Designing a minibinder against a 3-hydroxyacyl-ACP dehydratase

Our target was a 3-hydroxyacyl-ACP dehydratase from an unclassified Flavihumibacter, an enzyme of bacterial fatty acid synthesis. The site spanned a helix, neighboring strands and several loops.

Target sequence: MTLLINEQLETILPQRTPFVMIDALVADDPVQTETAFTILPENILIRDGKATPALLIENIAQTAAAGAGYKALQGNGPVLVGFIGAIKNLEIHALPEAGTRLKTITRQVNTVFNVSIVEGYVYQNDQLLASCEMKIFLQEPQS

The starting binder, 94 residues long: NLKIKFDLEFDPKADDDEDFKDKIIKAVSKAIDKGYKKDKKKADALKKGLIYLAKNFDKLMDKEDFDNIVDYVVKEYKLSDQDVQMLIIFILPV

Co-folded model of the target and the binder:
Amino acid sequence: MTLLINEQLETILPQRTPFVMIDALVADDPVQTETAFTILPENILIRDGKATPALLIENIAQTAAAGAGYKALQGNGPVLVGFIGAIKNLEIHALPEAGTRLKTITRQVNTVFNVSIVEGYVYQNDQLLASCEMKIFLQEPQS
Amino acid sequence: NLKIKFDLEFDPKADDDEDFKDKIIKAVSKAIDKGYKKDKKKADALKKGLIYLAKNFDKLMDKEDFDNIVDYVVKEYKLSDQDVQMLIIFILPV
Repeated sequence: MTLLINEQLETILPQRTPFVMIDALVADDPVQTETAFTILPENILIRDGKATPALLIENIAQTAAAGAGYKALQGNGPVLVGFIGAIKNLEIHALPEAGTRLKTITRQVNTVFNVSIVEGYVYQNDQLLASCEMKIFLQEPQS
Repeated sequence: NLKIKFDLEFDPKADDDEDFKDKIIKAVSKAIDKGYKKDKKKADALKKGLIYLAKNFDKLMDKEDFDNIVDYVVKEYKLSDQDVQMLIIFILPV
């Protein structure tokens, strides 16, 4: 069921402690990626016992990155590093407390040169917490 | 609720010898100037906060240092907590 968990994610993500905002890659297909994440009380993007908007945004971005990294690994290609270049139509309906387990889905909308455009959706118990469209600039590896 | 005003523009032809981190900082600074054209004081505060965060990037790796840096930038440059965390997000790799 789950494809990769915890430290296994280091094979497909450039993030390391303390900025990792996913803990499982649940599913990945050509256009959609699903992750899960338990928000620990000591998470760096928690303020006053609640996730910040930054945590949710990073969670979406890292879900997209995990899907891209997993596809690269399966194709024996390099794992690229990305940067958030734009966030559009951001809606945050609630900020979850520490201890919450998130389910996040990204859908690949388009890729134009080195820019990936995705839609992201964050859920708690099937209730939508946040959504946005995101542009991610991909950095090609140099050897 | 949360309003994101930044849409980064990278010049694909200007990506030659410059350090990639400096390219990100320049792109964010340019977006700040564009987004806050009619509020120079806010734009200047955001750019000063950005420079401070970039100079102290290594310290963002520890929770206590992270919280202290956020609180410092909020107080010193009169930015909101949300402003500071958004600056951090745009300079972090994904």

Every structure here was modeled, so each effect on binding is a prediction, not a measurement. Each candidate was made from, and compared with, the parent, meaning the best design up to that point.

1. We began with F to Y at binder position 6, and predicted binding was stronger. In the N-terminal loop, phenylalanine had only grazed target G85, A86 and I87, whereas tyrosine packed on target L90. Nearby, binder E9 gained a salt bridge to target K88 and binder D7 lost one to target K135. The benefit may have come from this wider resettling of the loop. This candidate became the parent.

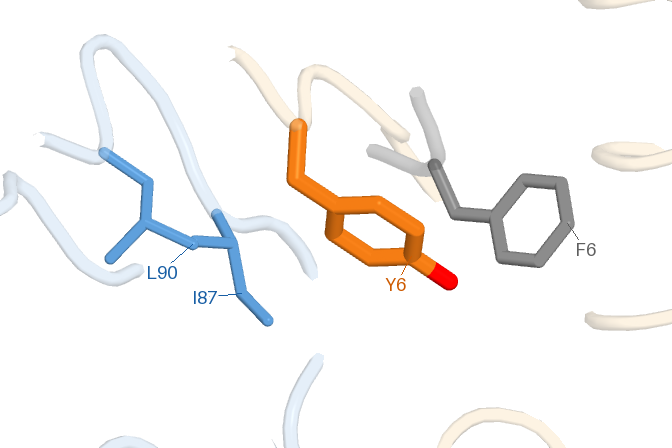
F to Y at position 6 near target I87 and L90, with the old binder overlaid on the new pose (old side chain gray, new orange, target blue). Each close-up shows one of several predicted models, with close polar atoms joined by dashes; the text counts only contacts that most of the models share.

2. Next came L to W at position 8, I to H at 89 and V to Q at 94, together predicted to bind far more weakly. Tryptophan, like leucine, made little contact. Histidine, in helix 4, added hydrogen bonds to target A54 and E58, and the terminal glutamine bonded to target Q15 and E58. Burying polar groups may have cost more than those bonds repaid, though no substitution was isolated.

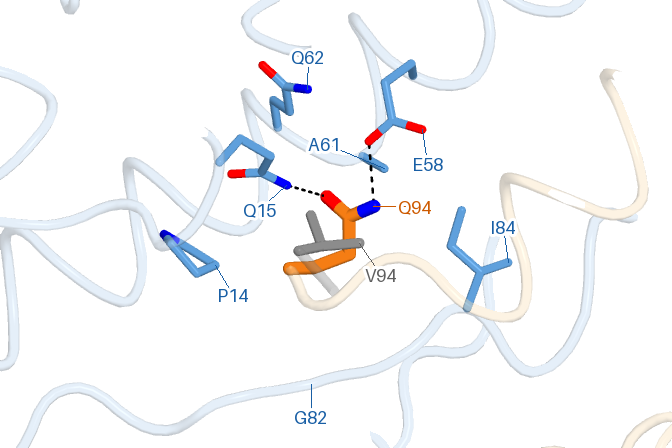
V to Q at position 94, with target Q15, E58, A61 and G82.

3. The combination of L to P at position 2, D to N at 7 and D to Y at 67 was superior by the score. Both loop positions stayed at the margin of the interface. In helix 3, position 67 traded a salt bridge with target R47 for packing on target I44, while binder K63 gained a hydrogen bond to the backbone of target E42. Covering the nonpolar isoleucine plausibly helped, but the credit belonged to the set. All three were carried into the new parent.

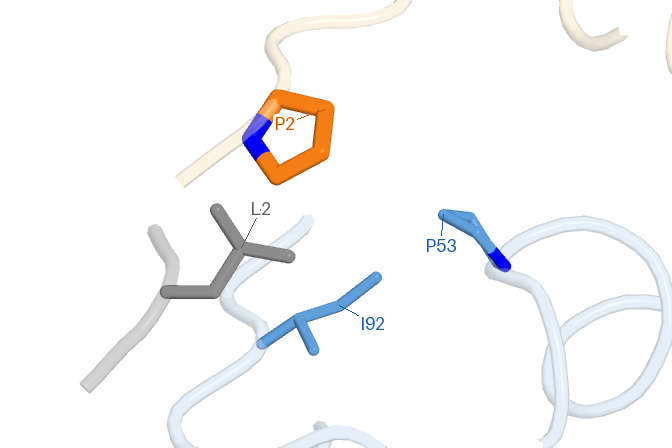
L to P at position 2 near target P53 and I92, with the old binder overlaid on the new pose.

4. With M to Q at position 61, predicted binding was weaker. Both side chains packed from helix 2 onto target F19, but a polar amide was probably a poorer partner for that ring than methionine. The parent stayed.

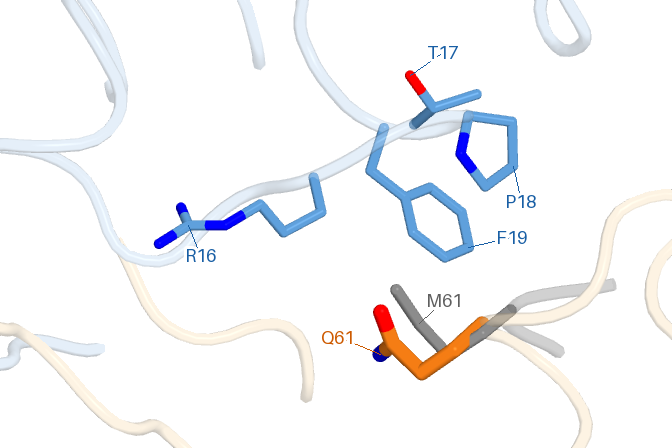
M to Q at position 61, beside target T17, P18 and F19.

5. This candidate combined F to Y at position 10, M to Q at 61 and M to I at 86, and the predicted effect was negative. Tyrosine kept the contact with target F137. Glutamine now only brushed target F19, and isoleucine in helix 4 held target A54 but lost I57. Since the glutamine had been unfavorable alone, the other two could not be judged.

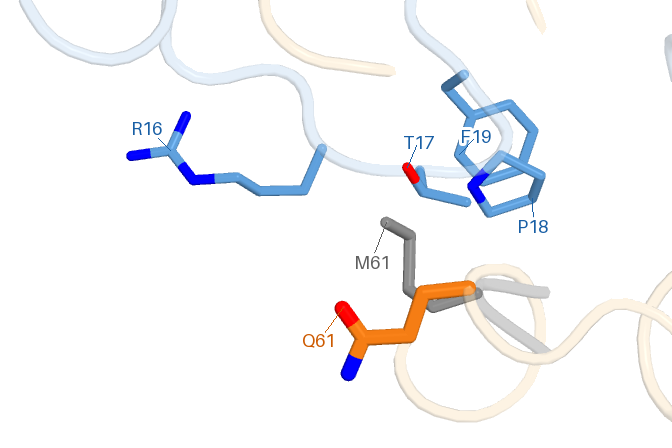
M to Q at position 61 in this candidate, with target R16, T17, P18 and F19.

6. After K to V at position 3, P to L at 12 and Q to L at 85, predicted binding was about the same. Valine hardly reached the target, and position 12 moved from target F113 to F137. Leucine 85 still packed on target L45 and T52 but gave up the hydrogen bond to T52, while binder I4 gained a backbone bond with target I92. Gains and losses may have canceled, and we kept the parent.

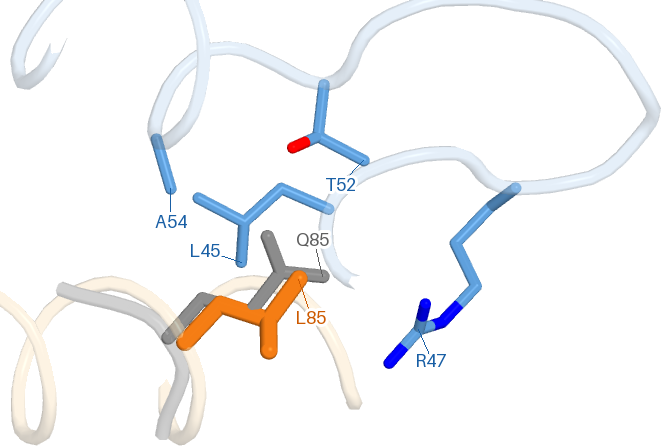
Q to L at position 85, among target L45, R47, T52 and A54.

7. Changing F to L at position 20, D to Y at 81 and V to A at 94 gave a candidate inferior by the score. Leucine in helix 1 retained target F83 and Q139, but tyrosine could not form the salt bridge to target R47. Alanine kept its backbone bond with target G82 while losing valine's packing on target A61, Q62 and A65. Either loss could have mattered.

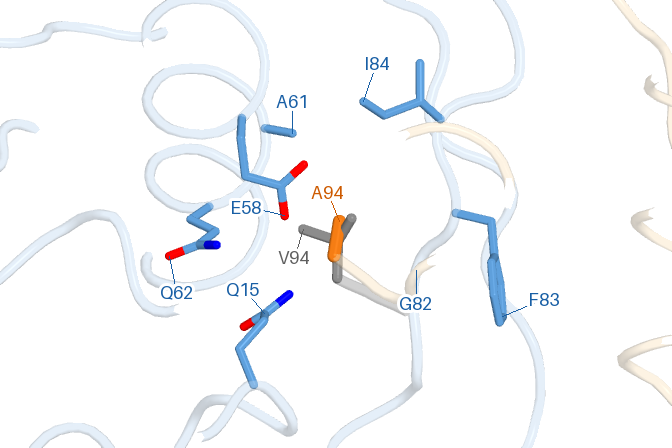
V to A at position 94, with target Q15, A61, Q62 and G82.

8. For F to Q at position 10, L to W at 92 and P to E at 93, the predicted effect was strongly negative. In the parent, these loop residues had rested on target F137, on F19, and on P14 and F83, respectively. The candidate could not be placed reliably on the target, so its contacts were unknown. Disturbing three nonpolar contacts at once may have been too much.

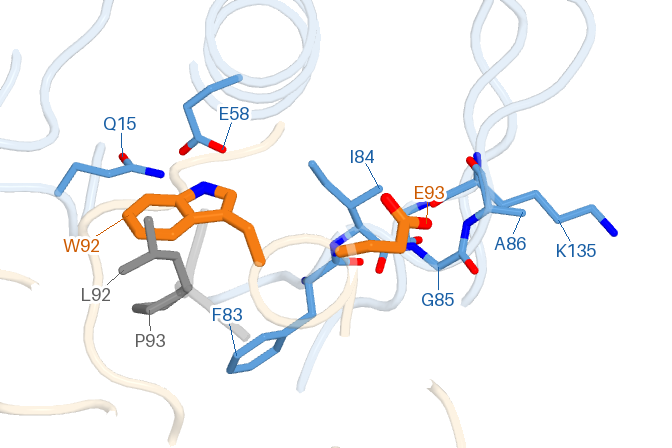
L to W at position 92 and P to E at 93, overlaid on the parent's pose near target Q15, E58 and F83.

9. Then came M to E at position 61, Q to H at 85 and L to Y at 92, and predicted binding was much weaker. Glutamate lost target F19, as did neighboring binder L60. Histidine kept target L45 but lost T52 and A54, while tyrosine packed on target Q15 and F19. The result again fitted a nonpolar preference at 61, without isolating it.

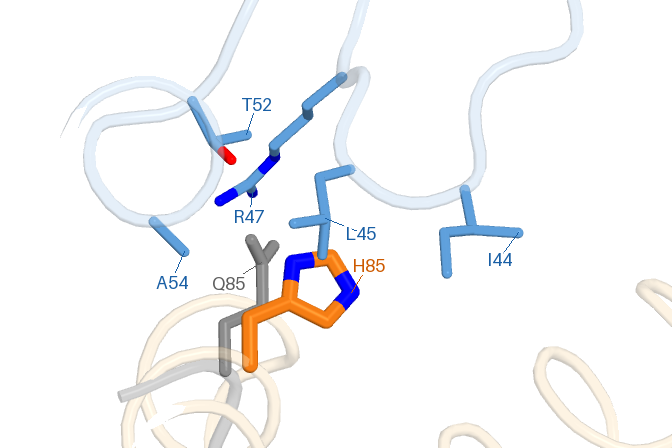
Q to H at position 85, with target L45, T52 and A54.

10. On its own, I to F at position 4 left the score essentially level. The larger ring kept target L90 and also reached target I57, yet that extra contact from the loop brought no evident advantage.

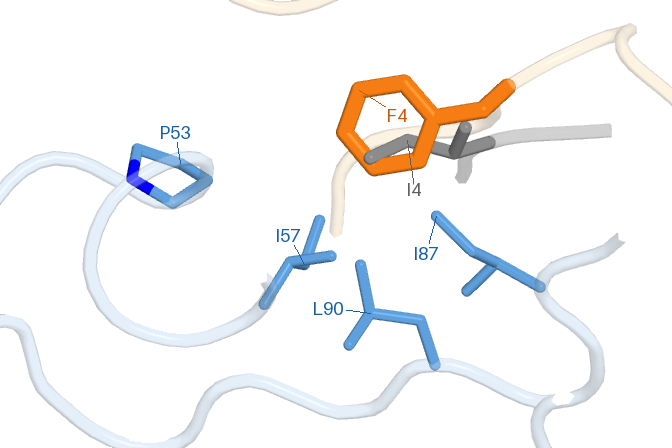
I to F at position 4, near target I57 and L90.

11. With Q to N at position 82, the predicted effect was negligible. Both amides in helix 4 only skimmed target P53, so shortening the side chain probably had little to disturb.

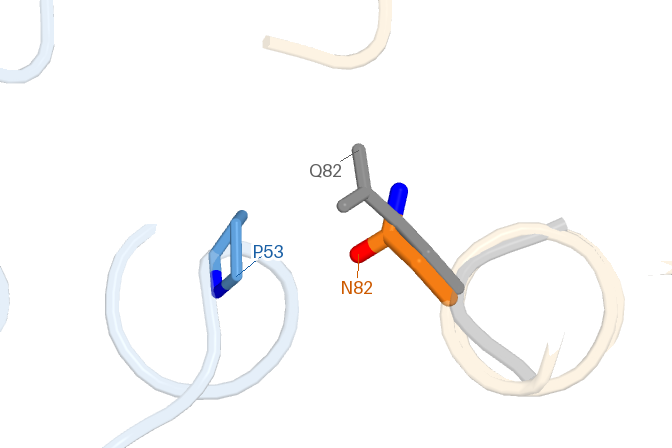
Q to N at position 82, beside target P53.

12. Substituting I to L at position 89 left predicted binding about unchanged. Leucine preserved the packing on target A54 and I57 and added E58. This face of the target helix apparently accepted either branched shape.

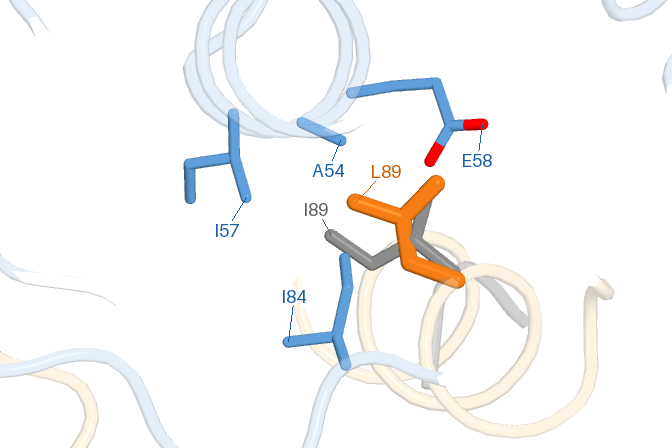
I to L at position 89, with target A54, I57 and E58.

13. The candidate with L to D at position 92 was predicted to bind more weakly. Aspartate still touched target F19 and gained a hydrogen bond to target Q15, but it sat close to target E58. Repulsion between the two acids, and poorer cover for the aromatic ring, likely outweighed the new bond.

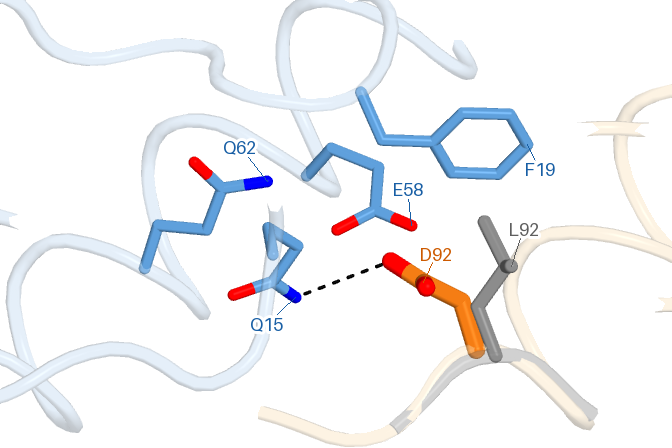
L to D at position 92, among target Q15, F19 and E58.

14. Together, F to L at position 66, D to W at 81 and F to N at 90 were far inferior by the score. Leucine in helix 3 kept target F19 and I44. Tryptophan packed on target I44 and R47 without the salt bridge, and asparagine lost phenylalanine's hold on target I84 and I87. Uncovering those strand residues was one plausible cause, and losing the charge pair was another.

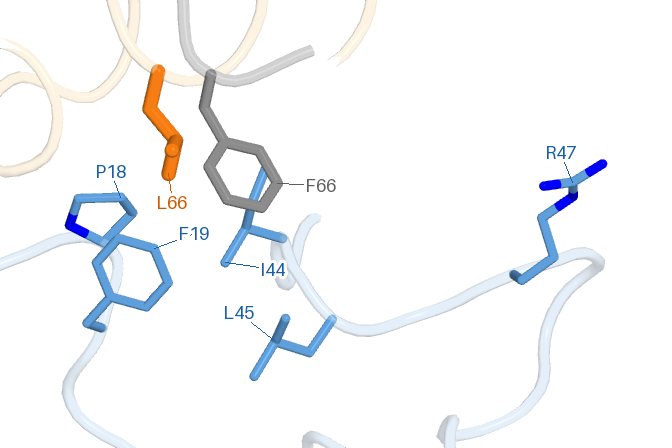
F to L at position 66, with target F19, I44 and L45.

15. With N to E at position 1, F to Y at 20 and F to Y at 90, predicted binding weakened. Position 1 remained peripheral. Tyrosine 20 kept target F83 and Q139 and added F137, and tyrosine 90 kept target I84 and I87. These contacts did not explain the decline.

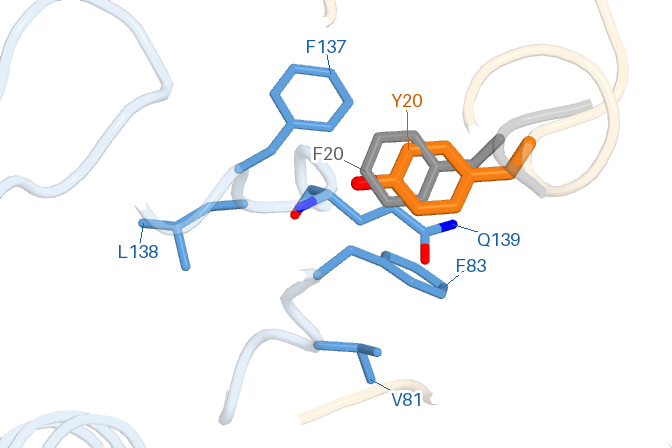
F to Y at position 20, near target F83, F137 and Q139.

16. For L to I at position 8, the score hardly moved. The loop residue exchanged packing on target G85 for a backbone hydrogen bond with target I87, apparently an even trade.

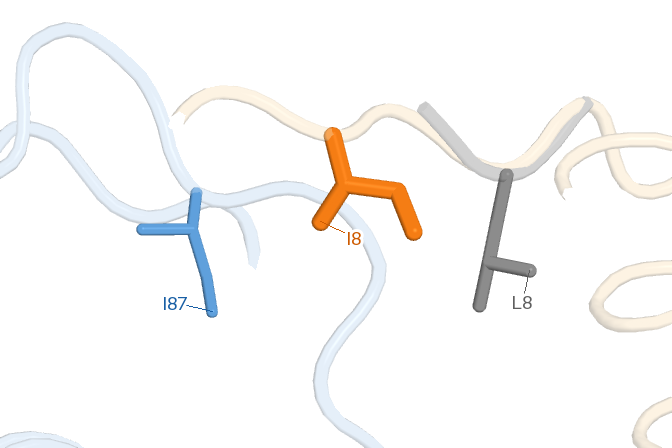
L to I at position 8 beside target I87, with the old binder overlaid on the new pose.

17. Taken alone, F to Y at position 90 was predicted to bind about as tightly as the parent. Tyrosine kept target I84 but lost I87, whose backbone gained a hydrogen bond from binder N7. This tolerance suggested that the decline in candidate 15 involved position 1, position 20 or the combination.

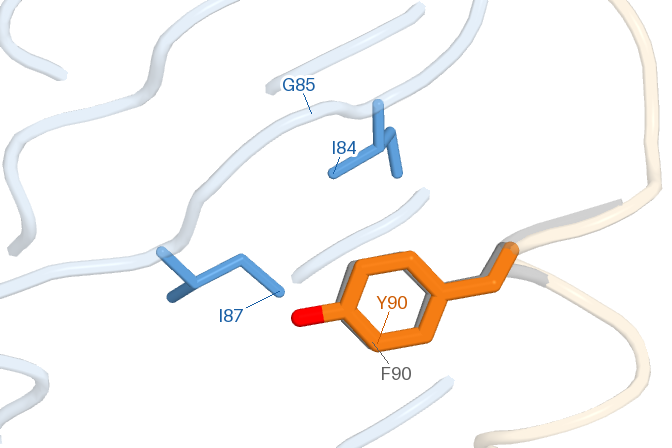
F to Y at position 90, with target I84, G85 and I87.

The best design overall was candidate 3, carrying P2, Y6, N7 and Y67. It was far superior to the start by the score, and its interface was modeled with confidence.

Its sequence: NPKIKYNLEFDPKADDDEDFKDKIIKAVSKAIDKGYKKDKKKADALKKGLIYLAKNFDKLMDKEDFYNIVDYVVKEYKLSDQDVQMLIIFILPV

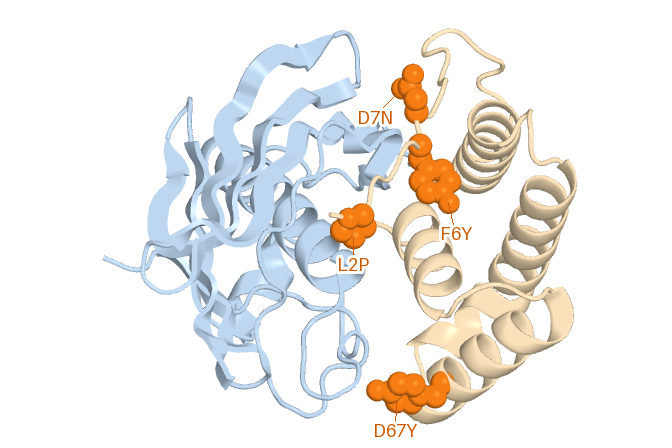
The final complex, with the target pale blue, the binder pale orange and side chains that differ from the start as orange spheres.

So what did this target want? The predictions favored nonpolar cover for target F19, supplied by binder L60, M61, F66, I88 and L92. The clearest evidence came from binder positions 61 and 92, where glutamine and aspartate, respectively, each weakened predicted binding. The target helix accepted isoleucine or leucine at binder position 89, beside binder M86, and the strand at target I84 accepted phenylalanine or tyrosine at binder position 90.

The favored design also kept binder F10 on target F137, binder F20 and P93 on target F83, and binder V94 against the target helix. It had tyrosine at binder positions 6 and 67, the latter on target I44. Its polar contacts included binder D81 with target R47 and binder Q85 with target T52. Apart from position 6, these preferences rested on grouped substitutions and were less certain.

Above all, the predictions argued against placing an acid near target E58, and against trading nonpolar packing in the heart of the site for polar side chains, even ones that added hydrogen bonds.